The target was the type IV pilus assembly protein PilZ from Sphaerotilaceae.

Target sequence: MSTGPLAQGSIDNRREPRYTVNWPARLDLGNGQLVEVKVRDISESGLGLRCERPLPEHARLKITVGVPDLHDPTRLQAVPGTVKLVFVVMSGHEWRLGAQWAELGEPARQLLKQWITKLRFG

Starting nanobody, numbered sequentially along the chain: QVQLVESGGGLVQAGGSLRLSCAASGFTISSFHMYWYRQAPGKEREWVAAIYGSDDDTEYADSVKGRFTISRDNAKNTVYLQMNSLKPEDTAVYYCYVDTFGGYWGQGTQVTVSA

This is the structural model for those sequences.
């Protein structure tokens, strides 16, 4: 974790804080093709993703995020959900994807809230 | 540890039906995206169906839509693939898969559809 909760969060007064992470994830392209992506930041409502291929804006995709266990961070917990891509932009030779949760189970939501609390104050 | 065990394959005439089962252990199936794939001799493994862990949403390959139904029984921790109106081109080894960041495959179950 190279940056804390104070990094890069200045858009407007209504913005959610974003927290830098480096977590693996897989997107389901809707035809059984699973693509690896990286989660580079998280917030209460969404994820910042990096990918080697473009994906359509507004696509609604199933995702599984590898979230480190709070008690043993060397172990990943699989967090399945659905995201909607709200922007897709090229940056260098990779794509940055802004994603909002469209579906997230309650246990997964609680785990992510605990991680945000840890990253905010720790 | 995660295990997936498929069963229910066999020999069936074209137009017939089979139900495949994927019994899971080491995790709770309702919490994960689960998939059926198949591989015919000399072909690459292809996706058949998905049932998603965040909801009960399902998706199907175009070649099986309307004929196959994926479902699960959370009490038995088992995913099913109901295959109706079977065709010879459905002949393959069918595999169950779960996306848990190691990815786990079952051993597969053979389905053979005779003309």
């Amino acid at each position: 974790m190279s940056t804390g909760p104070l990094a890069q969060g200045s858009i407007d007064n209504r913005r959610e804080p974003r927290y830098t992470v480096n977590w693996p994830a897989r997107l389901d392209l809707g035809n059984g093709q699973l693509v690896e992506v990286k989660v580079r930041d998280i917030s209460e409502s969404g994820l910042g993703l990096r990918c080697e291929r473009p994906l359509p804006e507004h696509a609604r995709l199933k995702i599984t995020v590898g979230v480190p266990d709070l008690h043993d961070p060397t172990r990943l917990q699989a967090v399945p959900g659905t995201v909607k891509l709200v922007f897709v932009v090229m940056s260098g030779h990779e794509w940055r994807l802004g994603a909002q949760w469209a579906e997230l189970g309650e246990p997964a939501r609680q785990l992510l809230k605990q991680w945000i609390t840890k990253l905010r104050f720790g | 540890q995660v295990q997936l065990v498929e069963s229910g394959g066999g020999l069936v005439q074209a137009g017939g039906s089979l139900r495949l089962s994927c019994a899971a252990s080491g995790f709770t199936i309702s919490s994960f995206h689960m998939y059926w794939y198949r591989q015919a001799p000399g072909k690459e493994r292809e996706w058949v169906a998905a049932i998603y862990g965040s909801d009960d949403d399902t998706e199907y390959a175009d070649s099986v839509k309307g004929r196959f139904t994926i479902s699960r029984d959370n009490a038995k921790n088992t995913v099913y693939l109901q295959m109706n109106s079977l065709k010879p081109e459905d002949t393959a080894v069918y595999y169950c898969y779960v996306d848990t960041f190691g990815g786990y495959w079952g051993q597969g179950t053979q389905v053979t559809v005779s003309a």

All structures and outcomes described here were computed predictions of the binding interface, not measurements.

## Mutant 1: S54K, T100R

The binder's S54, in CDR2, rested against target G81, while T100, in CDR3, grazed target A78. With S54K and T100R, the predicted verdict was a heavy loss. No reliable complex emerged. Long cationic side chains may have been unwelcome on a surface that already carried target R26 and K62.

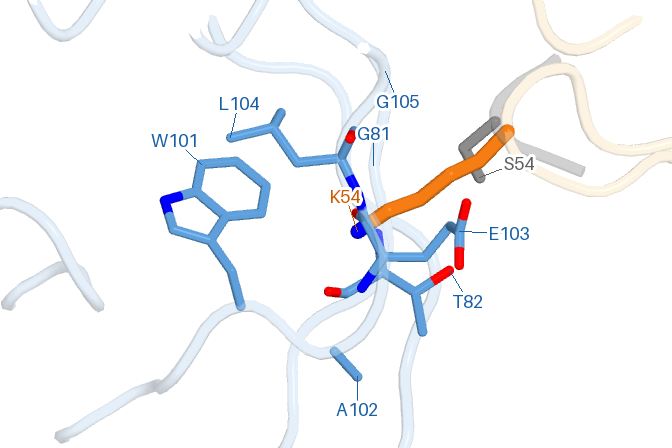
S54K overlaid on the earlier pose near target G81 and E103, with the old side chain gray, the new one orange and target residues blue. Each close-up shows one of several predicted models, with close polar atoms joined by dashes; only those that persist from model to model count as bonds in the text.

## Mutant 2: Y35I, G103A

In CDR1, Y35 hydrogen-bonded to target D28 and lay against target L34; the binder's G103 made no lasting contact. For Y35I with G103A, predicted binding was far lower. The binder could not be placed with confidence. Isoleucine cannot donate a side-chain hydrogen bond, a plausible cause, although G103A might also have constrained CDR3.

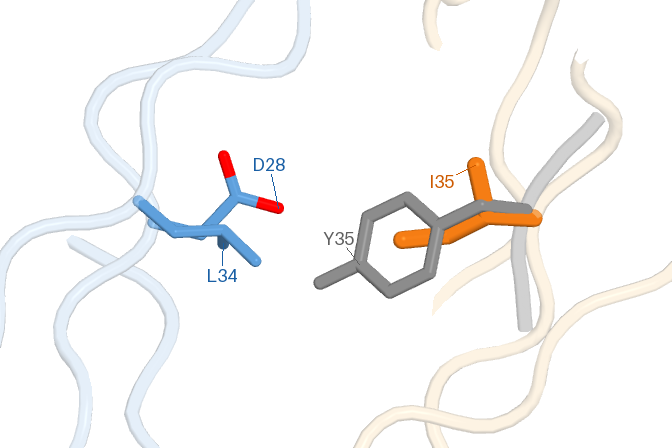
Y35I beside target D28 and L34.

## Mutant 3: H33L, D55Q, D57F, D99W

The binder's H33 touched target K62 and P80 and hydrogen-bonded to the backbone of target I63. Its D55 and D57 formed salt bridges with target K62, and D99 with target R26. The binder with H33L, D55Q, D57F and D99W was predicted to underperform the starting design badly. Its position was unresolved, perhaps because the acidic partners of both basic residues had vanished together.

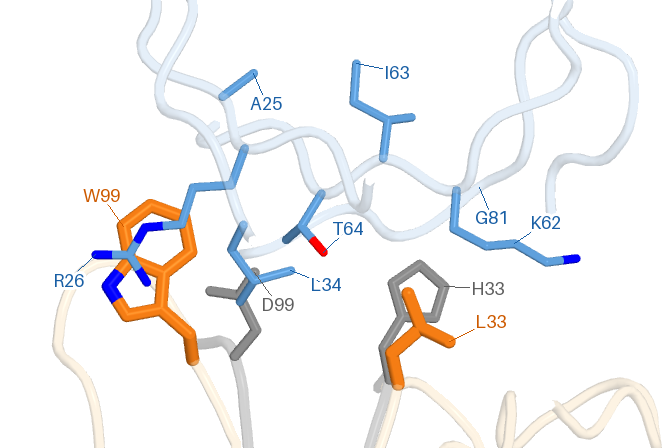
D99W and H33L overlaid on the earlier pose near target R26, K62 and I63.

## Mutant 4: F32I, D99Q

In CDR1, F32 leaned on target A78, while D99 paired with target R26. The mutant carrying F32I and D99Q was modelled as a much weaker binder. No dependable arrangement was found. Glutamine is polar but uncharged, so the lost salt bridge was a likely contributor.

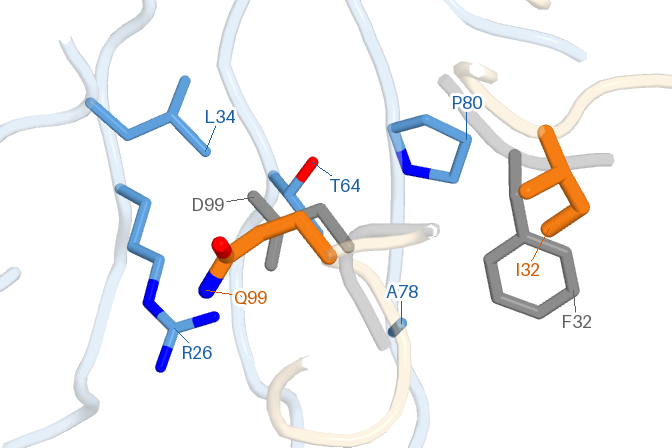
D99Q and F32I overlaid on the earlier pose near target R26 and A78.

## Mutant 5: S31L, F101Q

The binder's S31 only brushed target P80, whereas F101 spread across target P24 to R26, T64 to G66, and A78. Taken together, S31L and F101Q appeared to disfavor predicted binding strongly. The complex became uncertain, probably because a flexible amide was a poor substitute for a broad hydrophobic ring lying on these strands.

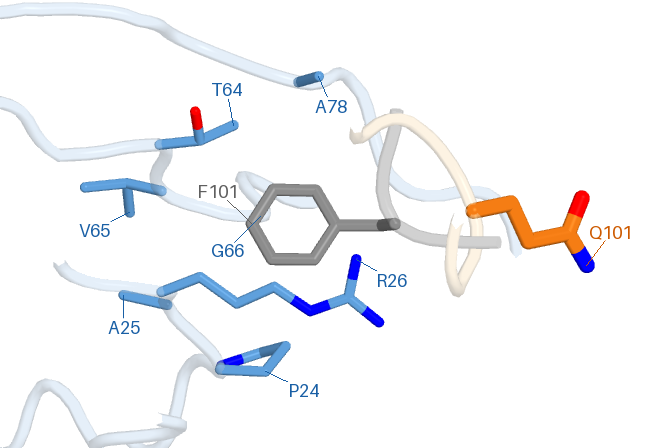
F101Q overlaid on the earlier pose near target P24, V65 and A78.

## Mutant 6: H33F, Y97F

H33 contacted target K62, I63 and P80, and Y97, in CDR3, lightly touched target R26 and L34. For H33F with Y97F, the computed verdict was a gain, making this the best design so far.

F33 gave up the backbone hydrogen bond but lay against target K62, I63, P80 and G81, while F97 skimmed target L34. Binder D55 lost its salt bridge, and D57 now sat near the similarly charged target E103. Better nonpolar packing may have outweighed these costs, though neither swap was tested alone.

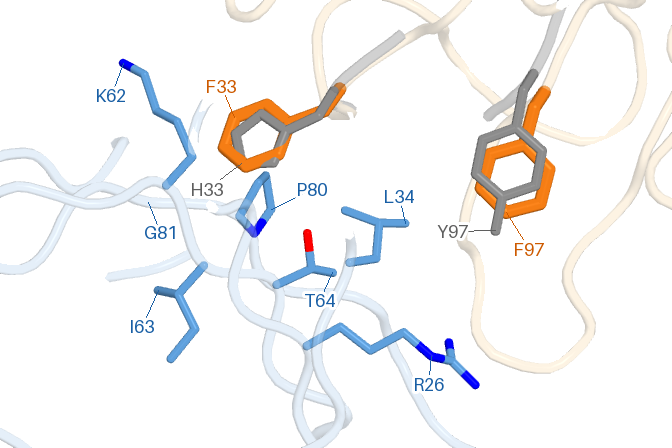
H33F and Y97F among target L34, K62, I63, P80 and G81.

## Mutant 7: S31F, Y35F

S31 lay at the edge of target P80, and Y35 still bonded to target D28. For S31F with Y35F, expected binding fell far below the best design so far. No trustworthy complex resulted. Y35F removed only a hydroxyl, which suggested that its hydrogen bond mattered, but the bulk of F31 was another possible cause.

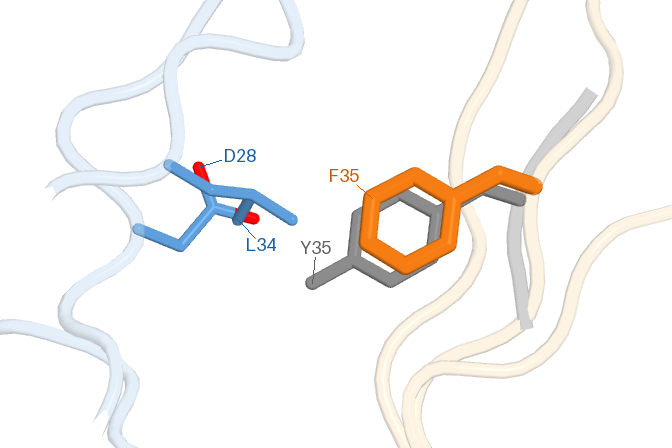
Y35F beside target D28 and L34.

## Mutant 8: F32L, D99N

F32 contacted target A78, and D99 was salt-bridged to target R26. The binder with F32L and D99N was predicted to trail the best design so far by a wide margin. Its placement was unreliable. Asparagine nearly matches aspartate in shape, so the missing charge was a natural suspect.

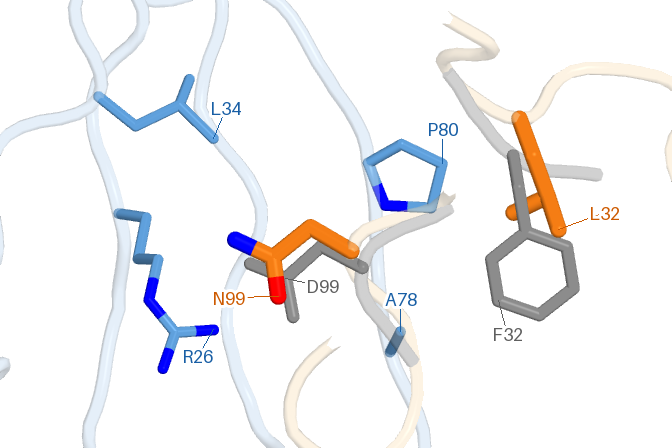
D99N and F32L overlaid on the earlier pose near target R26, A78 and P80.

## Mutant 9: F33M, D99Y

F33 covered the patch around target P80, and D99 engaged target R26. The mutant with F33M and D99Y was computed to be a far weaker binder. It settled into no clear position. Losing a rigid ring and an ion pair at once could account for this.

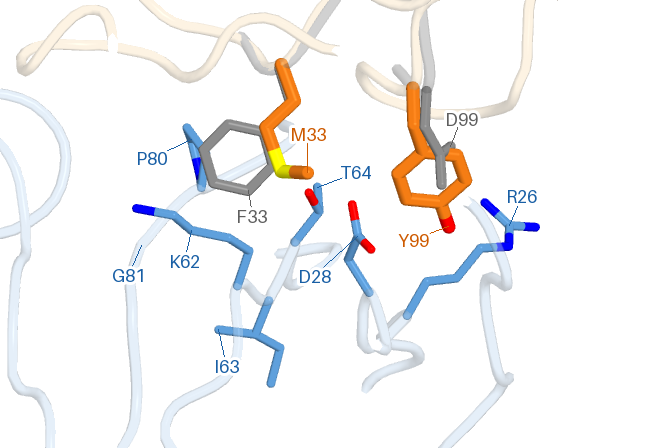
F33M and D99Y overlaid on the earlier pose near target R26, K62 and P80.

## Mutant 10: Y35I, Y52G

Y35 and the CDR2 residue Y52 both hydrogen-bonded to target D28, and Y52 also lay against target K62. In combination, Y35I and Y52G appeared highly unfavorable to predicted binding. No convincing interface formed, perhaps because target D28 had lost both donors and the aromatic packing around them.

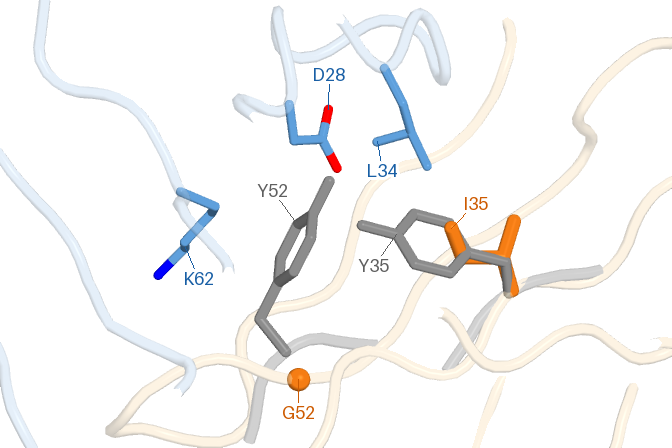
Y35I and Y52G overlaid on the earlier pose near target D28, L34 and K62.

## Mutant 11: S31F, F32G, Y52F, D99A

The binder's S31 and F32 bordered target P80 and A78, respectively; Y52 bonded to target D28, and D99 to target R26. With S31F, F32G, Y52F and D99A, the predicted verdict was a large loss. The binding mode was undefined. Removing the D99 charge echoed earlier losses, but the causes could not be separated.

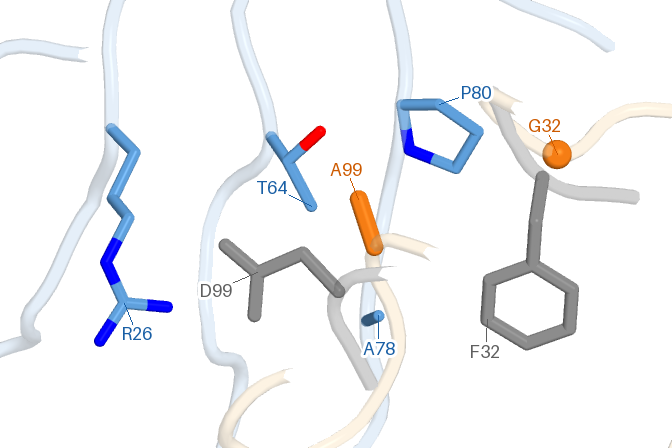
D99A and F32G overlaid on the earlier pose near target R26, A78 and P80.

## Mutant 12: Y35G, F101M

Y35 met target D28 and L34, while F101 covered the strand surface from target P24 across to L76 and A78. For Y35G with F101M, modelled binding was much lower. No credible complex remained. Methionine is hydrophobic but lacks a flat face, and glycine probably left a gap over target D28.

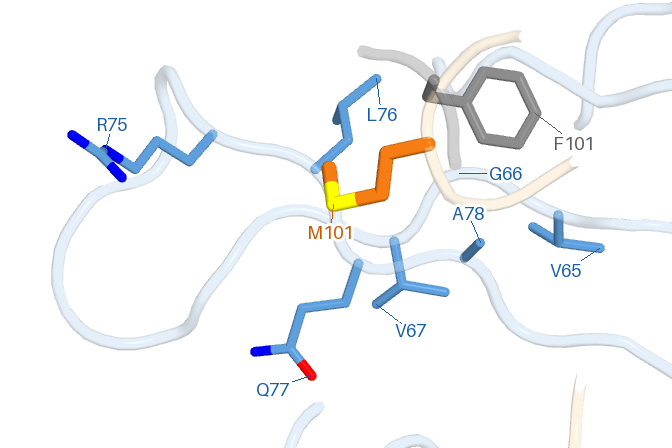
F101M overlaid on the earlier pose near target V65, G66, L76 and A78.

## Mutant 13: Y52F, E59D

Y52 touched target K62 and bonded to target D28, while E59, also in CDR2, grazed target G30. The binder with Y52F and E59D was predicted to fall well short of the best design so far. Its orientation was uncertain. Either the missing hydroxyl or the shortened acid could have contributed, and the contacts did not settle which.

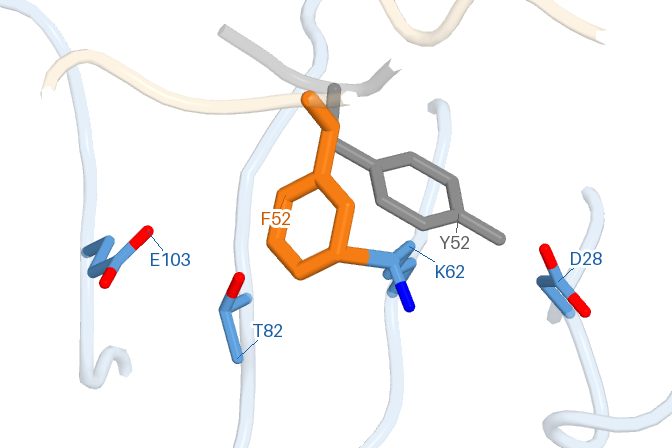
Y52F near target D28 and K62.

## Mutant 14: S31T, F32L

S31 made marginal contact with target P80, and F32 rested on target A78. The mutant with S31T and F32L was predicted to be a stronger binder and became the best design so far.

T31 still only brushed target P80, and L32 lightly touched target A78 and P80, so the contacts offered little explanation. F32L was evidently tolerable here, which pointed toward D99N as the problem in mutant 8.

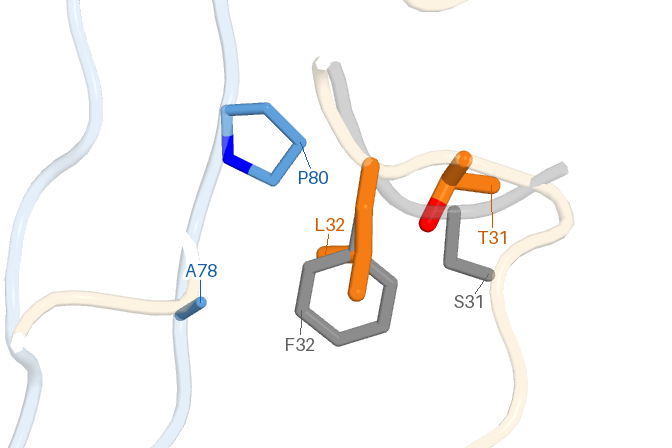
F32L and S31T beside target A78 and P80.

## Mutant 15: D57G, D99E

D57 paired with target K62, close to target E103. D99 paired with target R26 and now also hydrogen-bonded to target T64. Together, D57G and D99E appeared to weaken predicted binding severely. The complex could not be modelled reliably. Glutamate kept the charge at position 99, so either its extra length or the lost bridge to target K62 may have mattered.

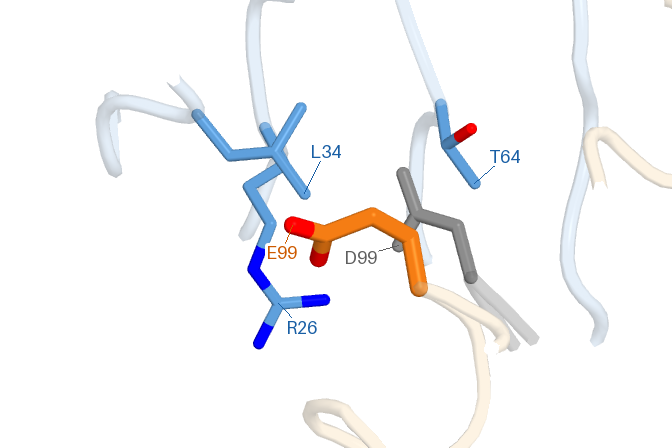
D99E overlaid on the earlier pose near target R26 and T64.

## Mutant 16: I29L, M34L, Y52F, Y104D

The binder's I29, M34 and Y104 had no persistent target contact, while Y52 met target D28 and K62. With I29L, M34L, Y52F and Y104D, the computed verdict was a gain, and this became the best design so far.

F52 retained contact with target K62 but not D28, and the other new residues made no lasting contacts. L32 settled onto target A78, while F33 drew away from target I63. The benefit may have come indirectly, through loop shape. The hydroxyl at position 52 was dispensable here, casting suspicion on E59D in mutant 13.

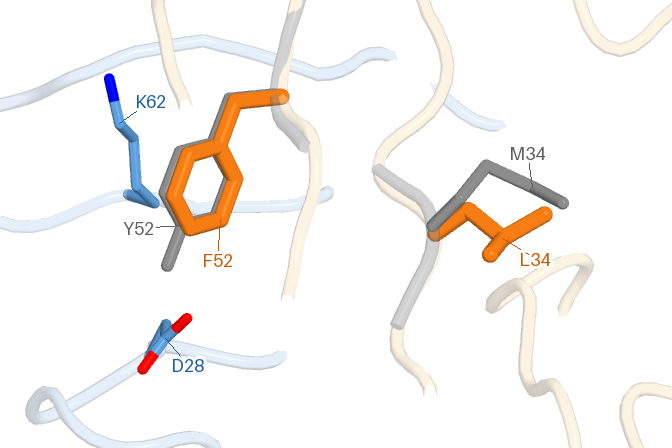
Y52F and M34L in the binder, with target D28 and K62.

## Mutant 17: F33G, F52T

F33 lay over target K62, P80 and G81, and F52 also flanked target K62. For F33G with F52T, predicted binding was far lower.

A complex still formed, but G33 made no stable contact. T52 touched and hydrogen-bonded to target K62, binder E59 reached target G30 and the N31 backbone, and D99 touched target T64, while Y35 left target G32. The new contacts apparently could not replace the aromatic packing.

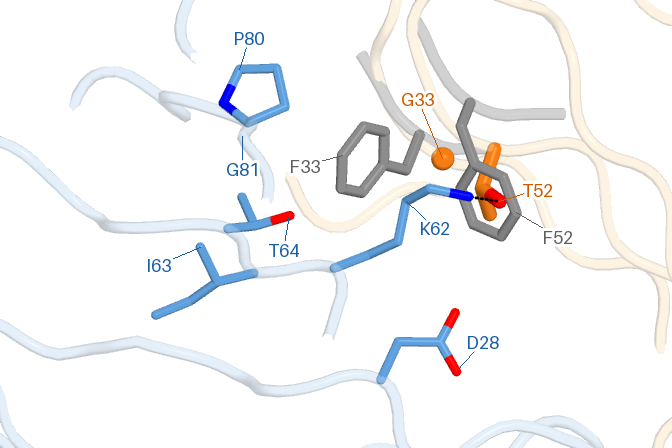
F33G and F52T near target K62, P80 and G81.

## Mutant 18: T31A, F101L

T31 skimmed target P80, and F101 spanned target P24, A25, T64 to G66, L76 and A78. The binder with T31A and F101L was predicted to underperform the best design so far.

A31 kept the faint contact. L101 touched target A25, R26, T64 and V65 but no longer reached P24, G66, L76 or A78. This smaller footprint was the likely cause, even though F33 regained target I63 and D99 met target T64.

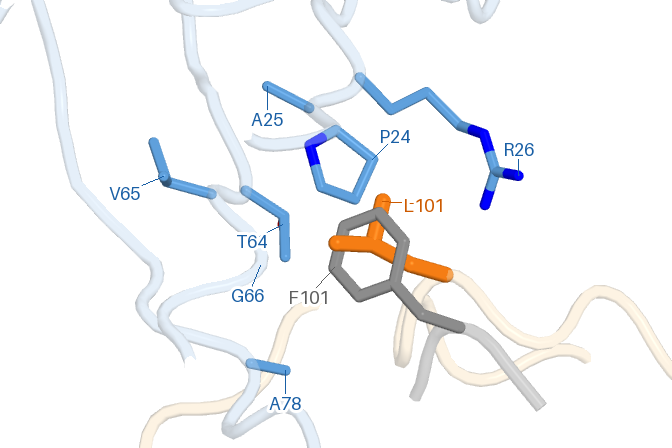
F101L among target P24, A25, R26, T64, V65, G66 and A78.

## Mutant 19: F52L, D57Y, D99N, F101V

F52 and D57 engaged target K62, D99 paired with target R26, and F101 covered the neighboring strands. The mutant with F52L, D57Y, D99N and F101V was expected to be a much weaker binder. No well-defined complex emerged, probably because salt bridges and aromatic packing were stripped away together.

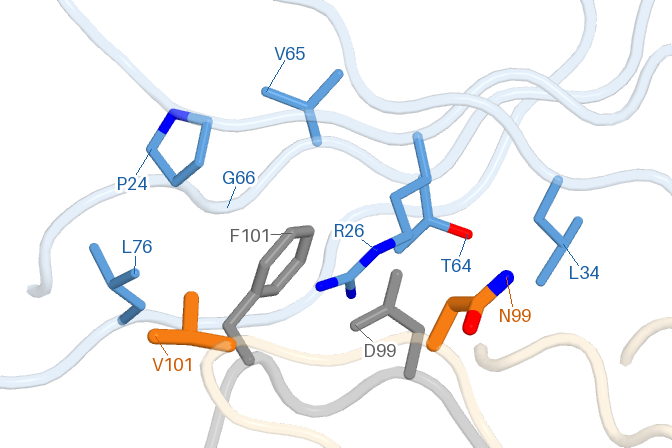
F101V and D99N overlaid on the earlier pose near target R26, T64 and V65.

## What the predictions favored

Mutant 16 was the best design overall, with a confidently modelled interface and far better predicted binding than the start. It carried I29L, S31T, F32L, H33F, M34L, Y52F, Y97F and Y104D.

Final sequence: QVQLVESGGGLVQAGGSLRLSCAASGFTLSTLFLYWYRQAPGKEREWVAAIFGSDDDTEYADSVKGRFTISRDNAKNTVYLQMNSLKPEDTAVYYCFVDTFGGDWGQGTQVTVSA

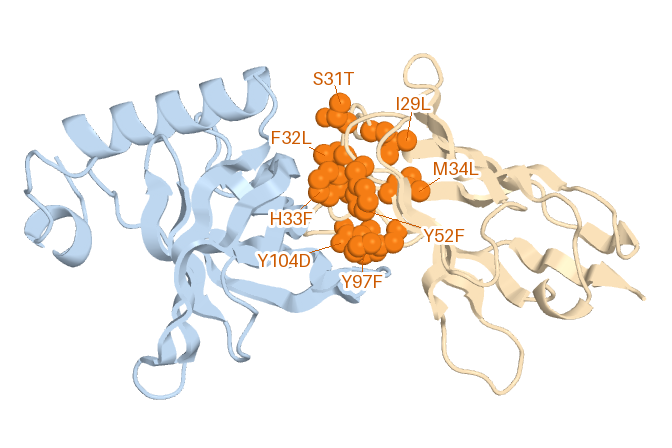
The final complex, with the target pale blue, the binder pale orange and side chains that differ from the start as orange spheres.

The predictions favored aromatic rings across the target's strands: binder F101 over the patch around target V65, F33 over target P80 and G81, and F52 beside target K62. Binder L32 and F97 added nonpolar contact with target A78 and L34, respectively, while the untested framework residues Y37 and W47 held the target's N31–G32 loop.

The preferred polar anchors were a tyrosine at binder position 35 for target D28, an aspartate at 99 for target R26, and an aspartate at 57 for target K62. Every mutant that replaced one of them was predicted to bind far worse, although each carried other swaps too. The changes to avoid were therefore disturbing these anchors, replacing the rings at 33, 52 or 101 with nonaromatic side chains and, more tentatively, adding bulk at 31 or positive charge at 54 and 100.